# Side-chain replacements in a minibinder against AbiEi

An aspartate in a loop, next to a helical patch of leucine, valine and methionine side chains, marked the binding site on the abortive infection protein AbiEi from Bifidobacterium longum. A 90-residue minibinder was modelled against this site. All structures and outcomes were computed rather than measured, with changes in binding reflecting how a structure prediction model rated each variant's interface.

Target sequence, possibly one domain of the protein: MRKVADNRFAIGLASAITMFGHTVRVYDLERTICDLFRSRSTVDPQDLQSAFQNYMRSAHTDLVKLMNYAHEFRLVNVMRPYLEAVMPA

Starting binder: QNYGPRVLFKIKRLPDGSLALDAVDLNTMIYVSVILPKDTKELKEVVEAQNSGKKIEVTMKRLSKDKVEAELKLPSGRIIKRILDIPVYQ

Computed backbone of the complex, before any changes:
């Protein structure tokens, strides 16, 4: 379980309004990817690579948002080889 | 692996018909996003890279209903040009 720091808790947090008018908060896909990288020592490297590839191949990729989050979490250097692995030949 | 420019491109069709081009230069890890409006055939802009104050010159040209050309002039002076497939509208 990841401990939340006040200055980064809201990264990737979006607001949605339910059918009954309530505001709820959910993390987007890009924050979820970053959280996997933040916990990489506890996840199978093959699972991390597969999750990243599936995300990057999907129609829902927001590459610049992902890079903004990675920068905020200081994950850019860790993520670089995974980005290189998904580049077209 | 530095024989050619290493720029990762992602292009998306937005609900209003505009195109969002995202690019990451894997040599420097600078990145930009540029929007090509729905009815614009050619866009030429200077944009600041979102993770630095460096400027990138971006040209986007709609070549057809399913192809767009993107040209980036990186801060190093390198020019990267790609023809990208415009994805099916979602």
């Amino acid at each position: 379980m990841r401990k939340v720091a006040d200055n980064r808790f809201a990264i990737g947090l979006a607001s949605a309004i339910t059918m009954f008018g309530h505001t709820v908060r959910v993390y987007d896909l890009e924050r979820t990817i970053c959280d996997l990288f933040r916990s990489r020592s506890t996840v199978d490297p093959q699972d991390l690579q597969s999750a990243f590839q599936n995300y990057m191949r999907s129609a829902h990729t927001d590459l610049v948002k992902l890079m903004n989050y990675a920068h905020e979490f200081r994950l850019v250097n860790v993520m670089r080889p995974y980005l290189e692995a998904v580049m077209p030949a | 692996q530095n024989y050619g420019p290493r720029v990762l491109f992602k292009i998306k069709r937005l609900p209003d018909g505009s195109l969002a081009l995202d690019a990451v230069d894997l040599n420097t890890m600078i990145y930009v996003s540029v929007i090509l409006p729905k009815d614009t055939k050619e866009l030429k802009e200077v944009v600041e890279a979102q993770n630095s104050g460096k400027k990138i010159e971006v040209t986007m040209k709609r070549l057809s209903k399913d192809k767009v050309e993107a040209e980036l002039k990186l801060p190093s002076g390198r020019i990267i040009k790609r023809i990208l497939d415009i994805p099916v509208y979602q």

The binder presented three strands to the site. Its L8, V24 and loop residue L26 covered target L63, M67, L83 and M87, while its K10, K12 and D22 faced the stretch from target M56 to V64. Each mutant was built on and compared with the current lead, the best design up to that point.

## L8->I + D22->A

L8->I + D22->A was predicted to be deleterious. In the binder's first strand, L8 had rested against target L63, L83 and M87. In the second, D22 had hydrogen-bonded to the backbone of target L63 and V64, which an alanine side chain cannot do. The mutant could not be placed reliably, and neither replacement could be singled out.

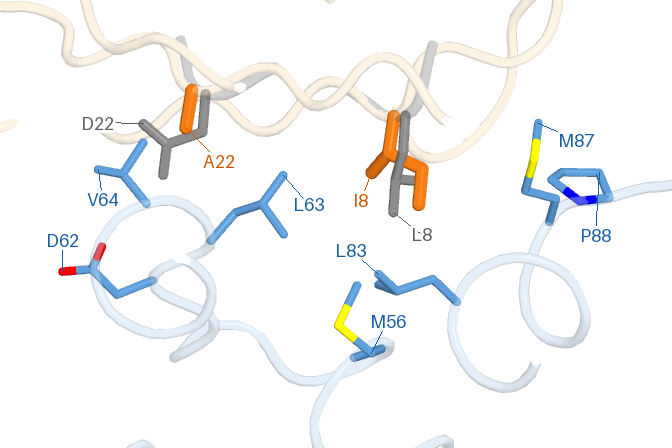
L8->I + D22->A near target D62, L63, V64, L83 and M87, with old side chains in gray, new ones in orange and target residues in blue. Dashes in these pictures mark polar contacts in a single prediction; a bond that most other predictions lack is treated as absent in the text.

## K10->W + L26->W

The calculation strongly disfavored K10->W + L26->W and left the binding mode uncertain. Binder K10 had donated a hydrogen bond to the backbone of target M56, and L26 had lain against target L83, E84 and M87. Rigid indole rings may have been too bulky for one or both positions.

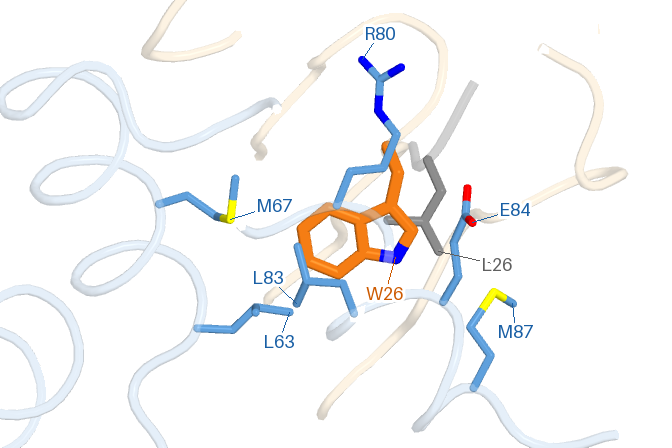
L26->W laid onto the earlier design's pose, beside target R80, L83, E84 and M87.

## R6->Y + A23->G + L26->I

R6->Y + A23->G + L26->I was a much poorer predicted binder, with no dependable pose. Binder loop residues R6 and L26 had both touched target M87, whereas A23 had no stable contact. Glycine could have loosened the second strand, although altered loop packing was equally plausible.

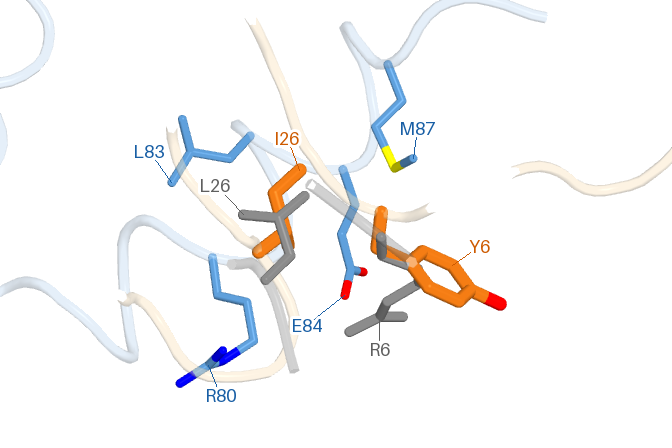
R6->Y and L26->I with target R80, L83, E84 and M87.

## V7->F

V7->F alone was predicted to be highly deleterious, and the model could not settle on a complex. Binder V7 had only grazed target M87, so its contacts did not explain the loss. The larger ring may have disturbed the binder's own packing.

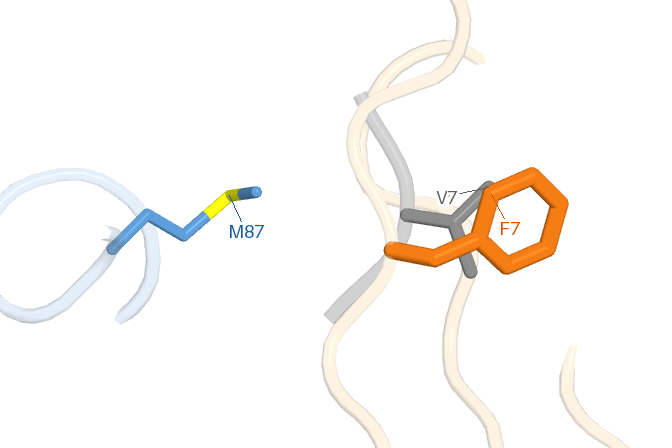
V7->F near target M87.

## K12->R

K12->R was favored by the calculation and became the current lead. Binder K12, in the first strand, had hydrogen-bonded to the backbone of target T61. Arginine instead lay against target D62 and formed a salt bridge with it, while binder P87 gained contact with target A59. The long reach and broad guanidinium group of arginine probably suited the acidic loop.

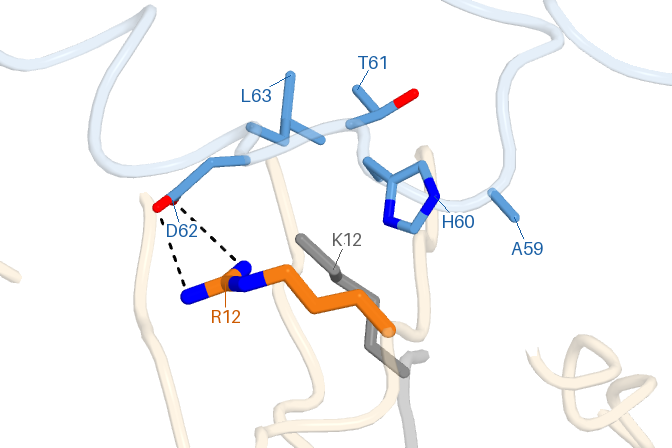
K12->R beside target A59, H60, T61, D62 and L63.

## D22->Q + T40->S + T59->K

D22->Q + T40->S + T59->K was a better predicted binder, and all three replacements were carried forward. Binder D22 had placed a negative charge close to target D62. Neutral Q22 hydrogen-bonded to that carboxylate, still bonded to the backbone of target L63 and still packed against L63 and V64.

Binder positions 40 and 59 made no lasting target contact before or after. Elsewhere, binder Y89 reached target H71, while binder K10, S33 and P87 lost packing with target M56, V64 and A59, respectively. Relief of charge repulsion was the likeliest explanation, though D22->Q was not tested alone.

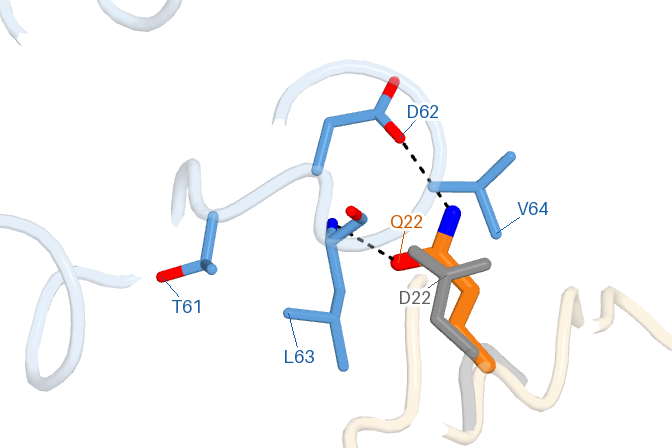
D22->Q beside target T61, D62, L63 and V64.

## M29->E + Y89->P

The calculation heavily disfavored M29->E + Y89->P. Binder M29, in the third strand, had packed against target V76 and R80. Glutamate hardly reached them and formed no salt bridge with the arginine, and P89 gave up the contact with target H71. Binder Y31 also lost its hold on target N68, and binder R6 traded a salt bridge with target E84 for packing against M87. The pair appeared to loosen this side of the interface.

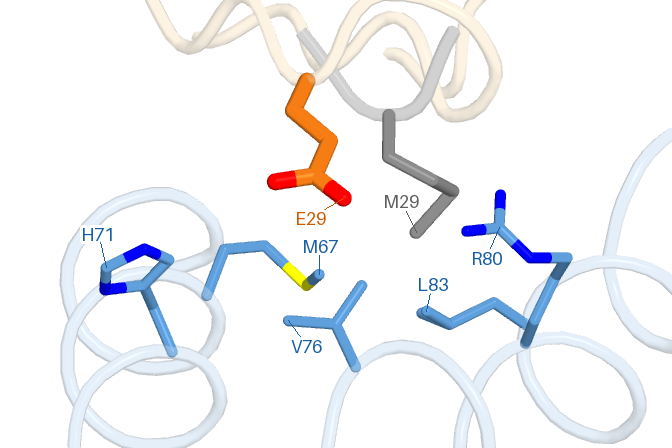
M29->E near target H71, V76 and R80.

## V7->I + K10->R + Y31->F

V7->I + K10->R + Y31->F was a far poorer predicted binder. In the binder's third strand, F31 retained the tyrosine's packing against target V64, M67, N68 and H71 but lacked the hydroxyl that had bonded to N68. Binder R10 kept the backbone bond to target M56 but lost contact with T61, and I7 stayed peripheral. The missing hydroxyl was a plausible cause, but was not isolated.

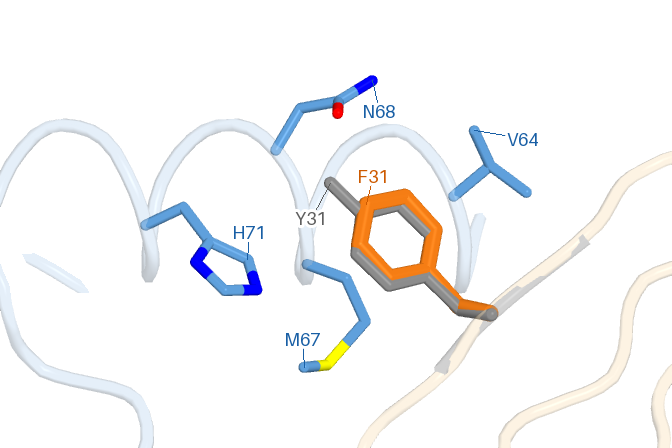
Y31->F against target V64, M67, N68 and H71.

## L8->I + R12->Q + M29->I

L8->I + R12->Q + M29->I was predicted to be severely deleterious and gave no reliable complex. In the current lead, binder L8 had touched target M56, L63, L83, V86 and M87. Isoleucine branches closer to the backbone and may have fitted less well there, or at binder position 29. Glutamine also removed the charge that had paired with target D62.

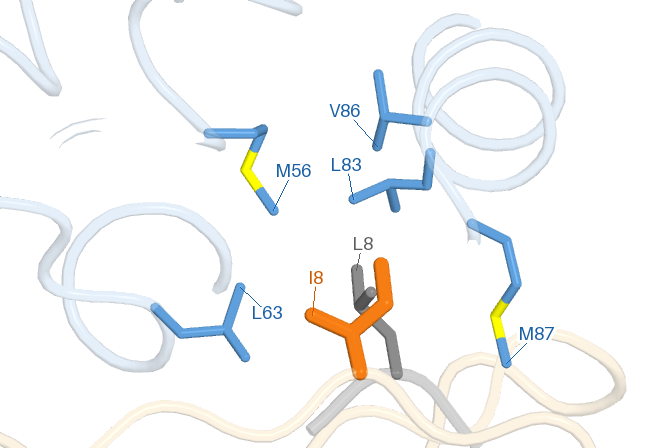
L8->I among target M56, L63, L83, V86 and M87.

## R6->T + R12->Q + L26->I

R6->T + R12->Q + L26->I was disfavored by the calculation. Binder R6 and R12 had formed salt bridges with target E84 and D62, respectively, whereas T6 and Q12 only brushed the target. Binder I26 preserved packing with target L83, E84 and M87 and added a hydrogen bond from its backbone to R80. The lost charge pairs therefore seemed the more likely cause.

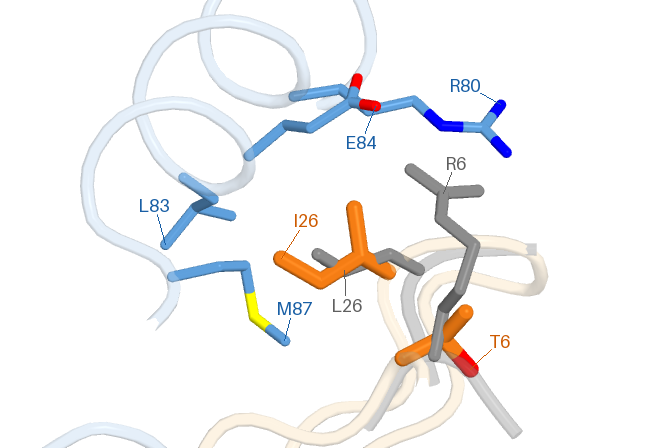
R6->T and L26->I beside target R80, L83, E84 and M87.

## V7->L + K10->Q + M29->D

Predicted binding was much poorer for V7->L + K10->Q + M29->D, whose position on the target remained unresolved. Glutamine shortened the binder side chain that had reached the backbone of target M56, and aspartate put a short, charged group where methionine had met target V76 and R80. Either could have contributed, as could the change at the peripheral binder position 7.

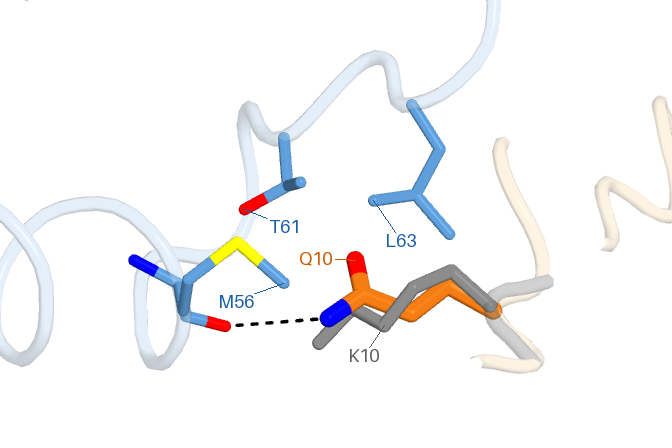
K10->Q near target M56, T61 and L63.

## L8->N

On its own, L8->N was predicted to be deleterious. Binder N8 hydrogen-bonded to the backbone of target L83 and still touched M87, but lost the leucine's packing with M56, L63, L83 and V86. Binder V24 also lost contact with target L63, although K10 regained target M56. The new bond apparently did not make up for leucine's fit in this hydrophobic patch.

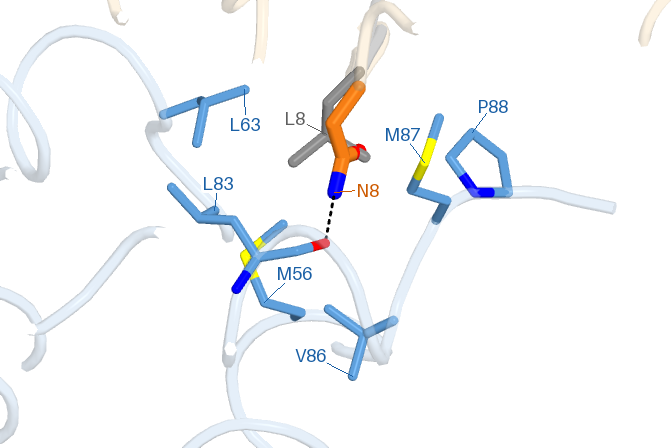
L8->N among target M56, L63, L83, V86 and M87.

## V32->I

V32->I was predicted to be neutral and was not retained. Both side chains at this position in the binder's third strand made only marginal contact with target V64, so the extra carbon probably had little to act on.

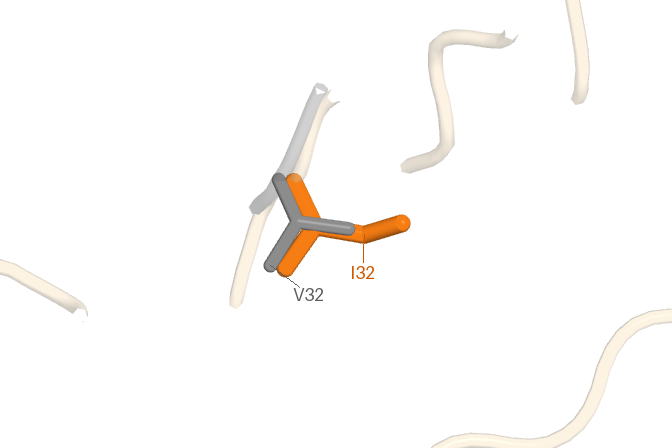
V32->I, with no target residue close enough to be drawn.

## K10->E + R12->Q + M29->F

K10->E + R12->Q + M29->F was strongly disfavored by the calculation, and no trustworthy pose emerged. Unlike binder K10, glutamate could not donate a hydrogen bond to the backbone of target M56, and Q12 gave up the charge pair with target D62. At binder position 29, a rigid ring replaced the flexible methionine beside target V76 and R80. Any of these could have mattered.

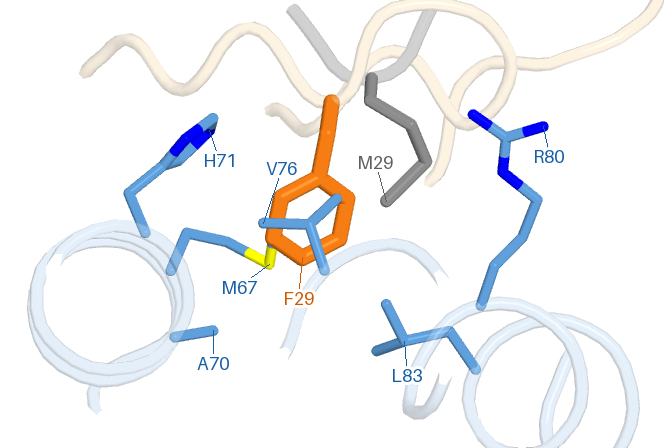
M29->F laid onto the earlier design's pose, near target M67, H71, V76, R80 and L83.

## V24->L + V88->A

The calculation favored V24->L + V88->A, which became the current lead. Binder V24, in the second strand, had packed against target L63 and M67, and the longer leucine also reached L83. Binder L8 meanwhile lost contact with target M56 and L63, and binder M29 with target V76. Binder position 88 had no stable target contact in either form, so better filling of the hydrophobic patch by L24 was the likely, though unisolated, explanation.

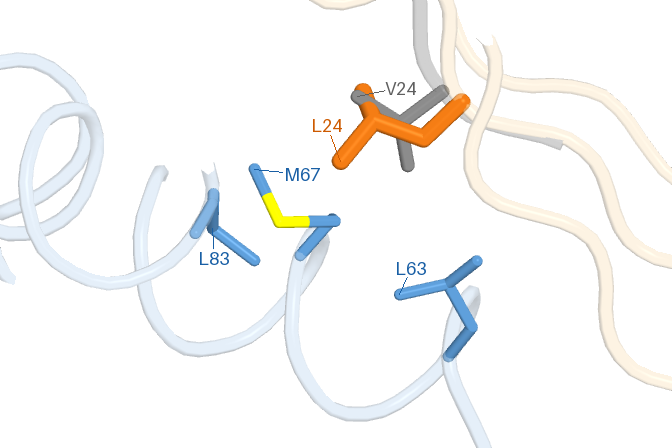
V24->L against target L63, M67 and L83.

## L24->Y

L24->Y was a much poorer predicted binder. Tyrosine still packed against target L63 and M67 but no longer against L83. Binder R12 lost its bond to the backbone of target T61 and binder M29 its contact with target R80, although binder R6 and L8 picked up target M87 and L63, respectively. The large, polar-tipped ring probably fitted the patch badly and displaced neighboring contacts.

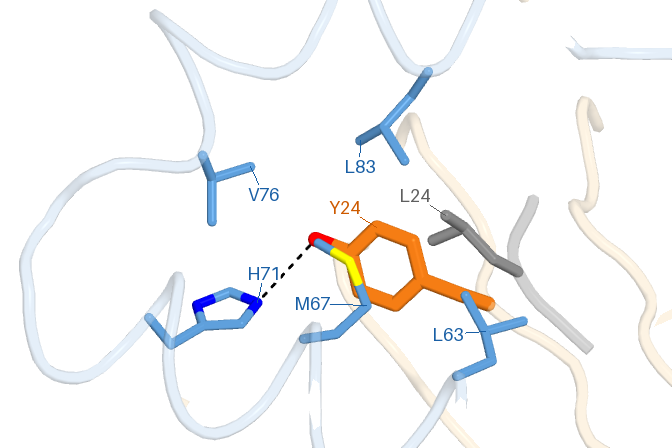
L24->Y among target L63, M67, H71, V76 and L83.

## L24->P

L24->P was predicted to be highly deleterious, and the binder could not be positioned with confidence. Proline lacks both the reach that had brought leucine to target L63, M67 and L83 and the backbone amide hydrogen used in strand pairing. It may therefore have distorted the binder's second strand as well as leaving the patch unfilled.

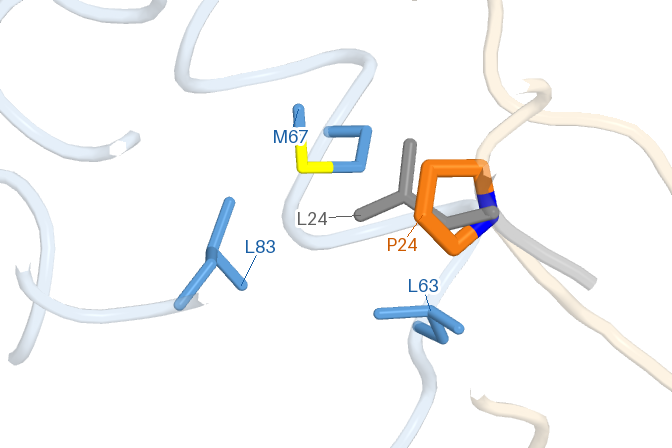
L24->P laid onto the earlier design's pose, near target L63, M67 and L83.

## R12->P + L26->A + Y31->M

The calculation heavily disfavored R12->P + L26->A + Y31->M and produced no convincing complex. Proline removed the binder side chain paired with target D62, alanine cut back the one covering target L83, E84 and M87, and methionine lacked the hydroxyl that had bonded to target N68. Their separate effects could not be distinguished.

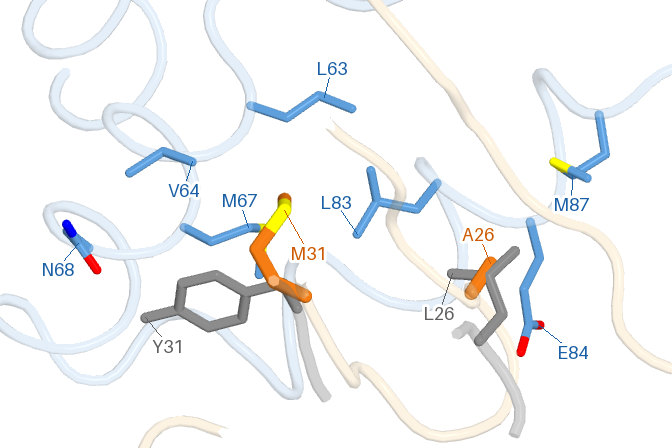
Y31->M and L26->A near target L63, V64, M67, N68, L83, E84 and M87.

## Overall best design and preferences of the site

The best design carried K12->R, D22->Q, V24->L, T40->S, T59->K and V88->A. It was a far better predicted binder than the starting sequence, and its interface was modelled with confidence.

Final binder: QNYGPRVLFKIRRLPDGSLALQALDLNTMIYVSVILPKDSKELKEVVEAQNSGKKIEVKMKRLSKDKVEAELKLPSGRIIKRILDIPAYQ

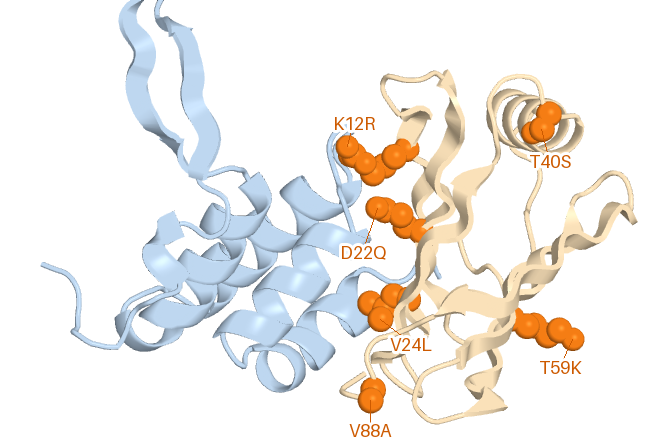
The final complex, with the target in pale blue, the binder in pale orange and side chains that differ from the start as orange spheres.

The predictions favored leucines at binder positions 8, 24 and 26, covering target L63, M67, L83 and M87. Position 24 appeared to need an aliphatic side chain long enough to reach target L83. Beside this patch, the calculation favored addressing target D62 with arginine at binder position 12 and a neutral hydrogen-bond donor, glutamine, at position 22.

At the rim, the best design kept binder R6 paired with target E84, K10 bonded to the backbone of target M56, M29 against target R80 and Y31 bonded to target N68. Every mutant that altered one of these was disfavored, though each also carried other replacements.

Tested singly, asparagine at binder position 8, tyrosine or proline at 24 and phenylalanine at the peripheral position 7 were all predicted to be deleterious. With less certainty, the predictions also argued against an acidic binder side chain next to target D62 and against giving up the salt bridges that flanked the hydrophobic patch.